User: What is the target, and where does the binder sit on it?

Reply: The target is a cupin domain-containing protein from Bacteroidota, possibly just one domain of it. The binder, a nanobody, sits across a loop region and neighbouring strands. Every structure and outcome here is computed, and nothing is measured.

User: Here are the sequences, each numbered sequentially rather than by an antibody scheme.

Target: MSTNLRDYITSSELEDWKPLIEDGINTHGIFVKVLRYDNAIKRAVTFLLKFEAGASYPYHNHPAGEEAFVMDGEVYFNEQKLRKGDYLYTPPTFKHSVKTDTGCVILFIVPQEVEIL

Starting nanobody: QVQLQESGGGLVQAGGSLRLSCAASGRTFSNYIMGWFRQAPGKEREFVAAVTASGDSTYYADSVKGRFTISRDNAKNTVFLQMNSLKPEDTAVYYCAGVDSSRPFGLLEYDAYWGKGTQVTVSS

Here is the predicted structure of the unmutated complex.
Amino acid sequence: MSTNLRDYITSSELEDWKPLIEDGINTHGIFVKVLRYDNAIKRAVTFLLKFEAGASYPYHNHPAGEEAFVMDGEVYFNEQKLRKGDYLYTPPTFKHSVKTDTGCVILFIVPQEVEIL
Amino acid sequence: QVQLQESGGGLVQAGGSLRLSCAASGRTFSNYIMGWFRQAPGKEREFVAAVTASGDSTYYADSVKGRFTISRDNAKNTVFLQMNSLKPEDTAVYYCAGVDSSRPFGLLEYDAYWGKGTQVTVSS
Repeated sequence: MSTNLRDYITSSELEDWKPLIEDGINTHGIFVKVLRYDNAIKRAVTFLLKFEAGASYPYHNHPAGEEAFVMDGEVYFNEQKLRKGDYLYTPPTFKHSVKTDTGCVILFIVPQEVEIL
Repeated sequence: QVQLQESGGGLVQAGGSLRLSCAASGRTFSNYIMGWFRQAPGKEREFVAAVTASGDSTYYADSVKGRFTISRDNAKNTVFLQMNSLKPEDTAVYYCAGVDSSRPFGLLEYDAYWGKGTQVTVSS
């Protein structure tokens, strides 16, 4: 395990946005930057999502919960509007969808795979 | 165990066309999301195009939209990138990548099998 702090720093401004691509759902207009990838479980655990205006992610569940922090713009989780600076924790089994009218950037921490409903 | 092999690169004049192919061996890629990335000297590898396992959706970087077309032929276990109206800034090594679509939130950059790359050079 490295004792060099720089080995644990990720500068999101130096990363490029990549399209989020998933079979079976429409993810056009959603882009991802991975901040932490856990190689032991082969998962991006901490990441940014950018939603272009009008983009959405369908109704789903996070079996181990989800943390979200709105970094920019405005977004609906179900019918609840969140904006820059708002934090959301959804406990395991709490189901929601995500949509934005005007676009947003959100920090996510998701310890387990999402379950599309 | 899984190998991806690109072909079809070469030297072409600006405004010309090339068609890249990516053949998979060692397993059938019919349930893989497949994509193309490129890396120019001194630059970060960048996303170019992707196609879903079903073939129903395609994704393109803004810099190539309208000029490049990704397609797949599952019977041949092959993915293609048709590159039209080529520009000198398209010069790069082009890499094929594939990620298993049965894994939710699969990331081409982190979870993919990668090819060895093929050089595309566009002269002015």

What does Tyr59Trp do in the nanobody's CDR2?

Reply: Predicted affinity increases, so this mutant becomes the incumbent, the design to beat. Tyr59 lies against the target's Pro19, Ile21 and His28 and hydrogen-bonds to Thr27. Tryptophan gives up that bond but keeps the packing, and binder Ala50 now meets Ile21. The broader ring probably covers this patch better.

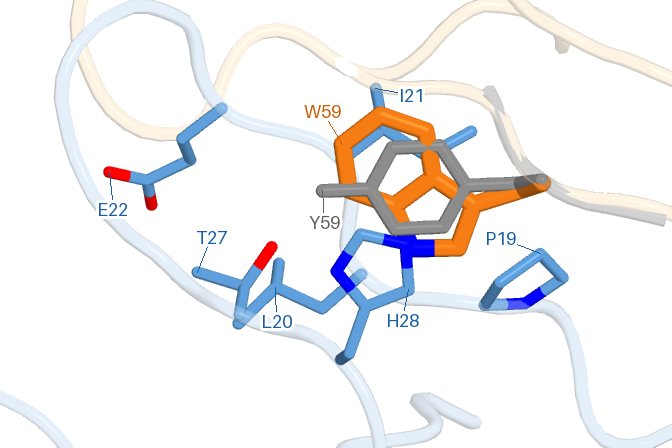
Tyr59Trp beside target Pro19, Ile21, Thr27 and His28, with the old side chain gray, the new one orange and target residues blue. The close-ups each come from a single predicted structure, whose polar contacts are dashed; some don't hold up in repeat predictions, and the text doesn't count them.

User: What about Leu107Val with Leu108Gln in CDR3?

Reply: The pair underperforms in silico and is dropped. Leu107 grazes the target's Val32, Val34 and Ala44, and Leu108 grazes Ile21, while neither replacement holds a lasting contact. Shortening one side chain and making the other polar may suit this greasy surface poorly, though their effects can't be separated.

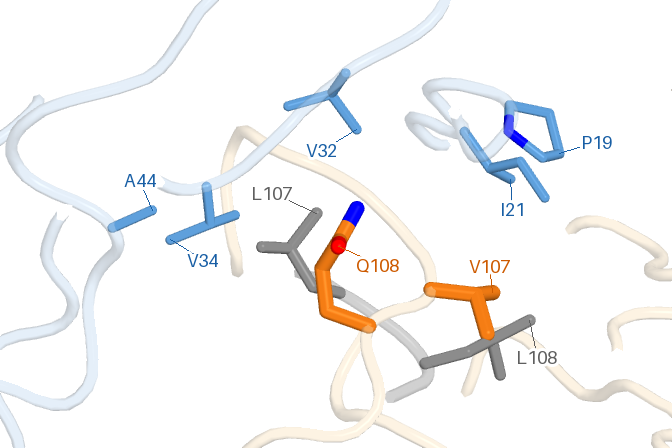
Leu107Val and Leu108Gln near target Ile21, Val32, Val34 and Ala44.

User: And Tyr110Phe, also in CDR3?

Reply: Predicted binding is essentially unchanged, so Tyr110 stays. Either ring rests on the target's Val34 and Tyr37, suggesting that the hydroxyl adds little.

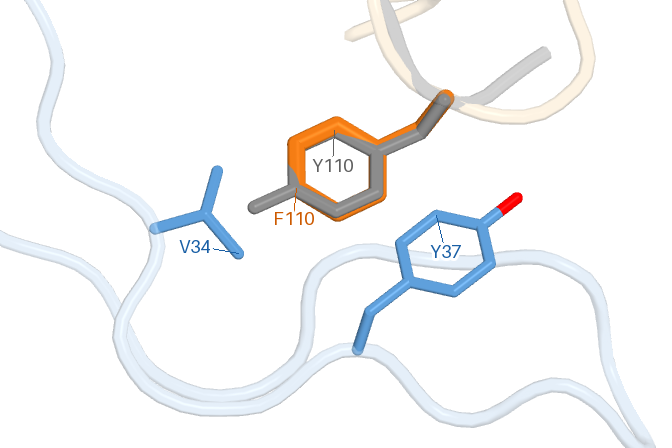
Tyr110Phe with target Val34 and Tyr37.

User: How does Ala53Arg fare together with Trp59Tyr in CDR2?

Reply: This mutant is far less likely to bind, by the model, and is discarded. In the incumbent, Ala53's backbone hydrogen-bonds to target Asp23, and Trp59 covers Pro19, Ile21 and His28. The mutant has no reliable placement to inspect. Since the starting design docks with Tyr59, suspicion falls on arginine, perhaps too bulky here.

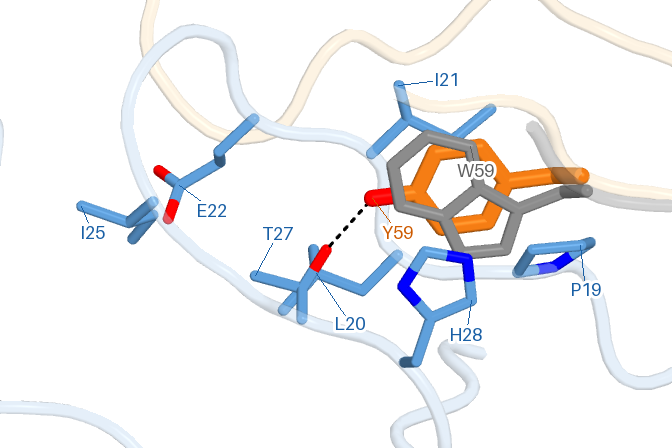
Trp59Tyr near target Pro19, Ile21, Thr27 and His28.

User: What happens with Ile33Glu in CDR1?

Reply: Predicted affinity decreases sharply, and Ile33 is kept. Isoleucine sits against the target's Ile21, Glu22 and Asp23, whereas with glutamate the model cannot settle on a binding arrangement. A negative charge beside those acidic residues is plausibly repelled.

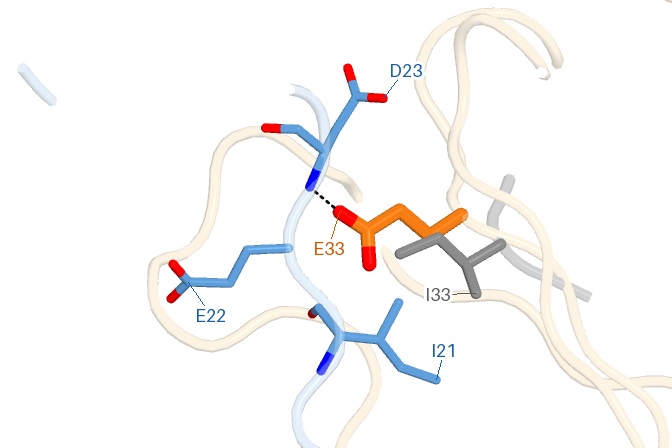
Ile33Glu by target Ile21, Glu22 and Asp23.

User: Does Leu108Ile change anything in CDR3?

Reply: It scores about level with the incumbent and is not adopted. Both isomers only brush target Ile21, and binder Trp59's loss of contact with Pro19 has no evident cost.

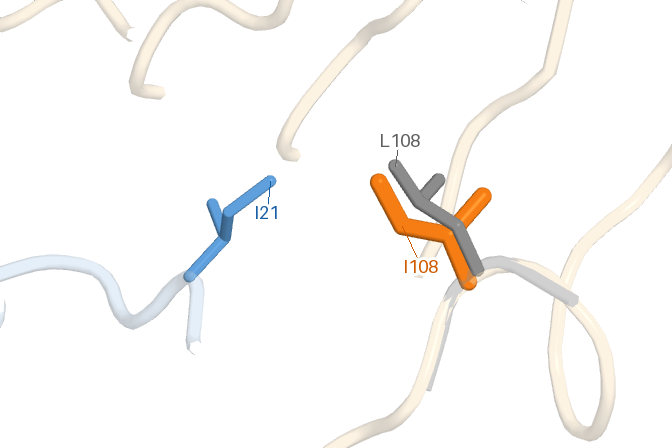
Leu108Ile next to target Ile21.

User: And Thr58Val in CDR2?

Reply: The prediction hardly moves, so Thr58 remains. The hydrogen bond to target His28 comes from the binder's backbone, which valine supplies equally well.

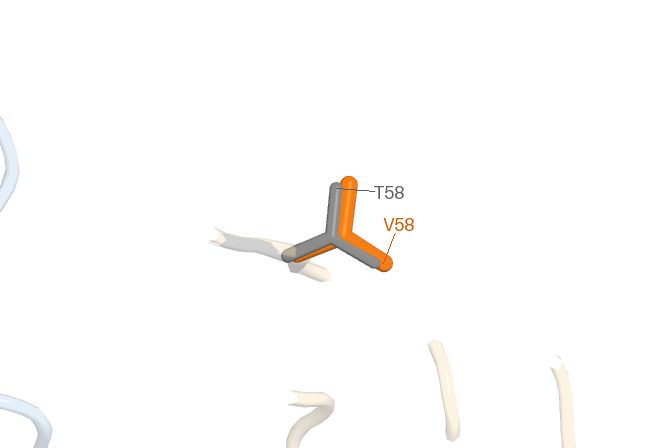
Thr58Val, with no target residue near enough to be drawn.

User: What comes of Pro104Phe with Phe105Leu in CDR3?

Reply: Together they are predicted to improve binding, and this mutant becomes the incumbent. Pro104 only skims the target's Glu113 and Val114, while Phe104 settles against Arg43, Phe47 and Val110. Leu105 keeps Phe105's contacts with target Leu20 and Phe47 but leaves Ala44.

Further along, binder Leu107 now packs against Ile21 and forms a backbone-to-backbone hydrogen bond with it, and Leu108 reaches Val34. The loop seems to seat more snugly, though this comparison can't credit either mutation alone.

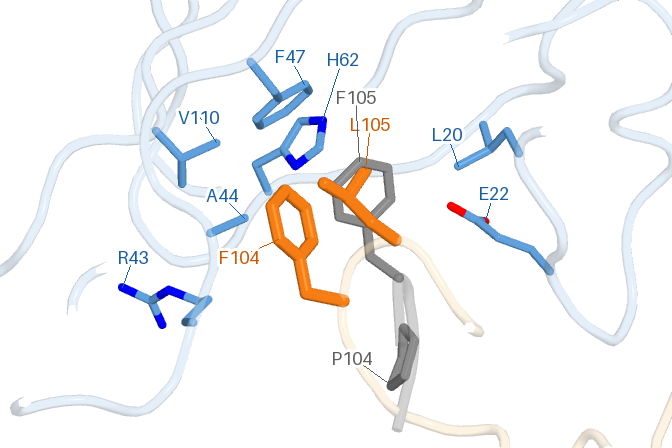
Pro104Phe and Phe105Leu among target Leu20, Arg43, Ala44, Phe47 and Val110.

User: What does Leu108Ile do in this background?

Reply: Now it scores far below the incumbent in the predictions, so Leu108 stays. Isoleucine loses target Val34 and merely brushes Ile21. Binder Phe104 leaves Arg43 and Val110, and Leu107's backbone bond disappears. Branching nearer the backbone, harmless before, may matter once this position packs against the target.

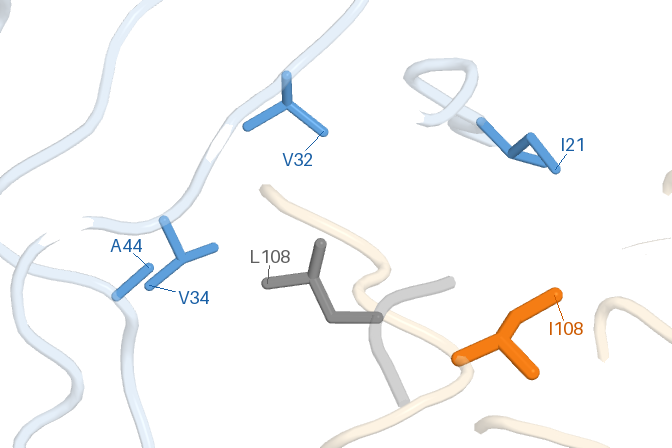
Leu108Ile near target Ile21, Val32, Val34 and Ala44.

User: How about Thr52Gln in CDR2?

Reply: The mutant is much less likely to bind, by the model, and is set aside. Like threonine, glutamine touches target Asp23, and it adds hydrogen bonds to the backbone of Glu22 and Ile25. However, binder Leu107 loses its hold on Ile21, and Phe104 leaves Val110. The longer side chain may make its bonds at the expense of CDR3's fit.

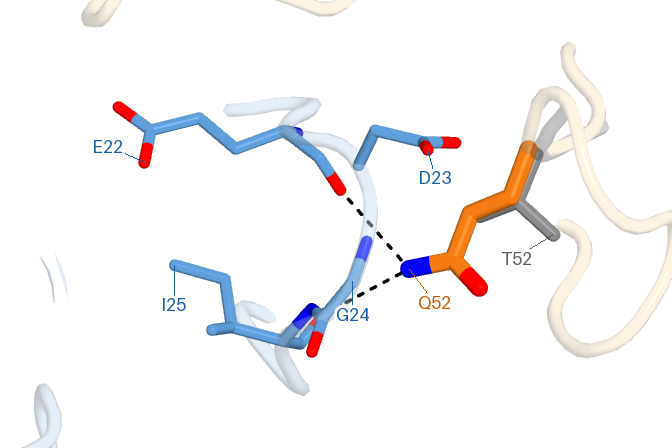
Thr52Gln with target Glu22, Asp23 and Ile25.

User: And Ser101Asn in CDR3?

Reply: It underperforms badly in silico, so Ser101 is retained. Asparagine keeps serine's contact with target Asp23 and adds a hydrogen bond to it. Yet Leu107's backbone bond goes, along with the packing of Phe104 on Arg43 and Leu108 on Val34. The extra bulk possibly shifts the loop.

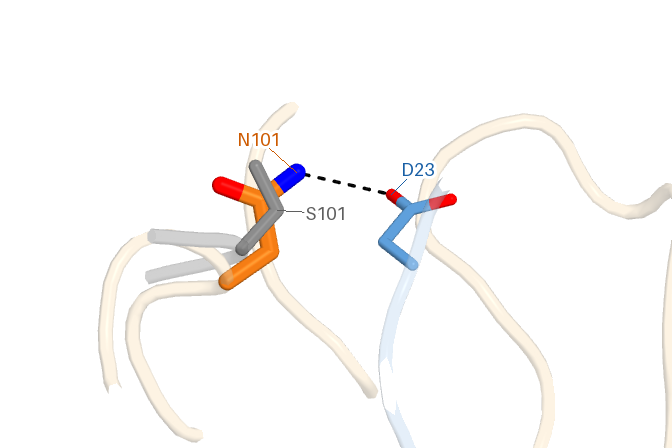
Ser101Asn beside target Asp23.

User: What is the effect of Phe104Leu?

Reply: Predicted affinity decreases steeply, and Phe104 stays. Leucine touches the target's Glu22 and Val114 instead of Arg43, Phe47 and Val110, and Leu107's backbone bond is lost. As only this position changes, the aromatic ring appears important, perhaps as a flat surface against Arg43 and Phe47.

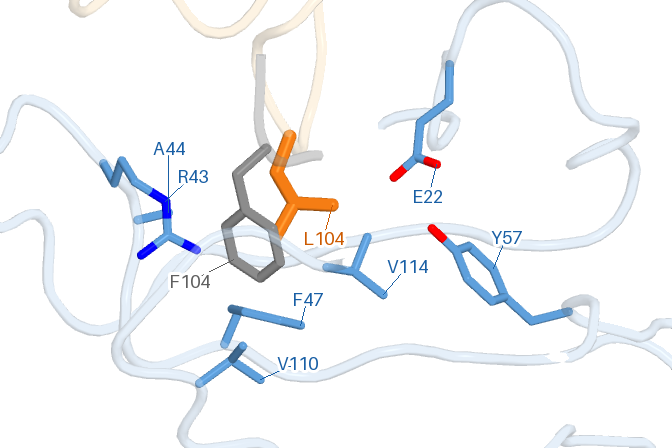
Phe104Leu amid target Glu22, Arg43, Phe47, Val110 and Val114.

User: What about Ile33Asn in CDR1 with Phe104Val in CDR3?

Reply: The combination is predicted to impair binding and is not kept. Asn33 retains target Ile21 but loses Glu22 and Asp23, while Val104 trades the ring's partners for Val114 and Ile116. Binder Leu107 and Leu108 lose their contacts too. New hydrogen bonds from Ser54 to Asp23 and Leu105 to Glu22 apparently don't compensate. Either mutation could be responsible.

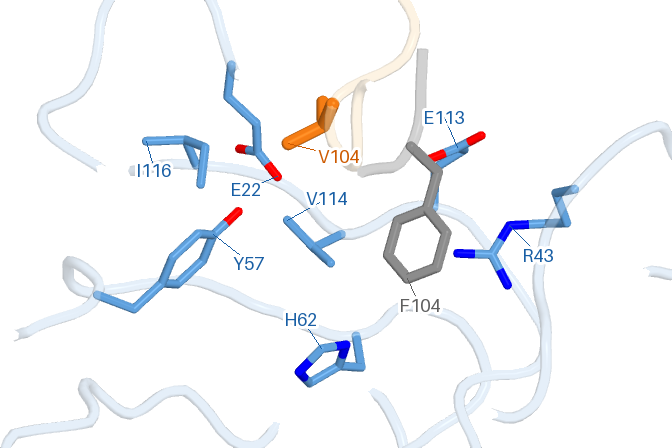
Phe104Val near target Arg43, Val114 and Ile116.

User: How does Leu108Met compare?

Reply: It scores below the incumbent in silico, leaving Leu108 in place. Methionine makes no persistent contact, and binder Leu107 moves from target Ile21 to Val34, losing its backbone bond. Leucine's shape seems to matter beyond being hydrophobic.

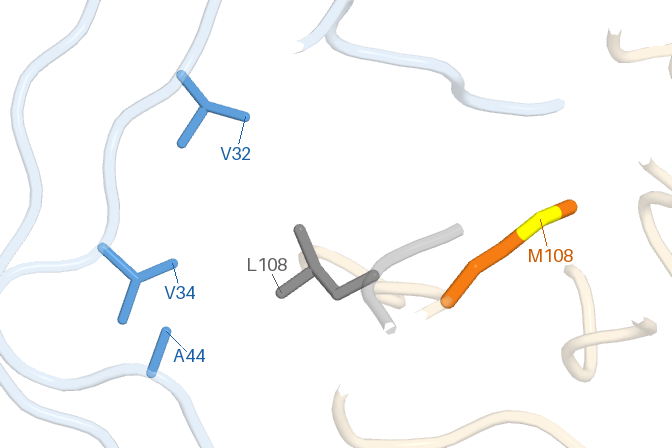
Leu108Met by target Val32, Val34 and Ala44.

User: And Leu105Gly with Gly106Ala in CDR3?

Reply: Predicted affinity decreases, and the incumbent stands. Gly105 has no side chain to cover target Leu20 and Phe47, Ala106 loses glycine's faint touch on Ile21 and Glu22, and binder Phe104 comes away from Arg43, Phe47 and Val110. Lost packing, altered loop flexibility or both could explain it.

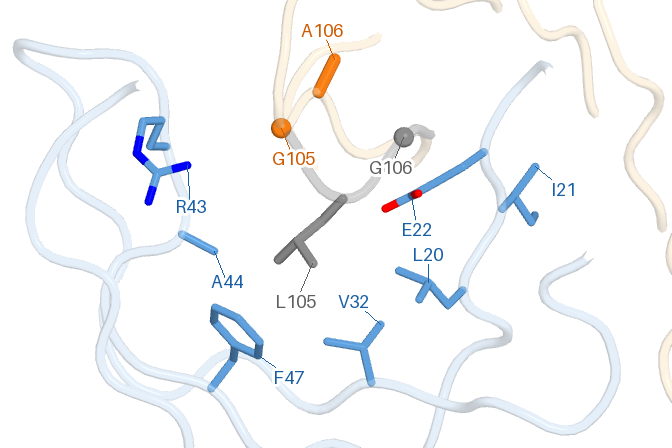
Leu105Gly and Gly106Ala near target Leu20, Ile21, Glu22 and Phe47.

User: Which design is best overall?

Reply: The one carrying Tyr59Trp, Pro104Phe and Phe105Leu. It far outperforms the starting nanobody in silico, though its modelled interface is only moderately confident.

Final nanobody: QVQLQESGGGLVQAGGSLRLSCAASGRTFSNYIMGWFRQAPGKEREFVAAVTASGDSTWYADSVKGRFTISRDNAKNTVFLQMNSLKPEDTAVYYCAGVDSSRFLGLLEYDAYWGKGTQVTVSS

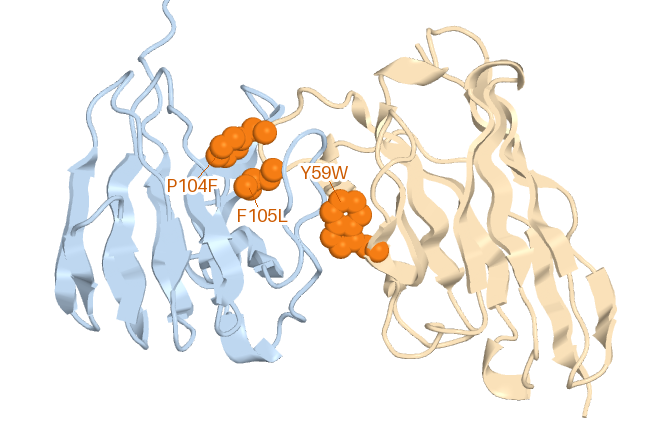
The whole final complex, with the target pale blue, the binder pale orange and side chains that differ from the start as orange spheres.

User: So what does this target want from a binder?

Reply: The predictions favor hydrophobic packing of the right shape. That means Trp59 and Ile33 around target Ile21, an aromatic ring at binder position 104 against Arg43, Phe47 and Val110, and Leu105 on Leu20 and Phe47. Leu108 suits Val34, as does tyrosine or phenylalanine at 110. Leu107's backbone bond to Ile21 looks worth preserving, since many weaker predictions lack it. Binder Glu109 adds a salt bridge to Lys18, and Asp111 a hydrogen bond to Tyr37, though neither is varied.

Near target Asp23, the predictions favor small side chains at 52, 53 and 101, while 58 accepts threonine or valine. They disfavor a negative charge at 33, smaller aliphatic residues at 104, and added hydrogen bonds that come at the cost of CDR3's packing.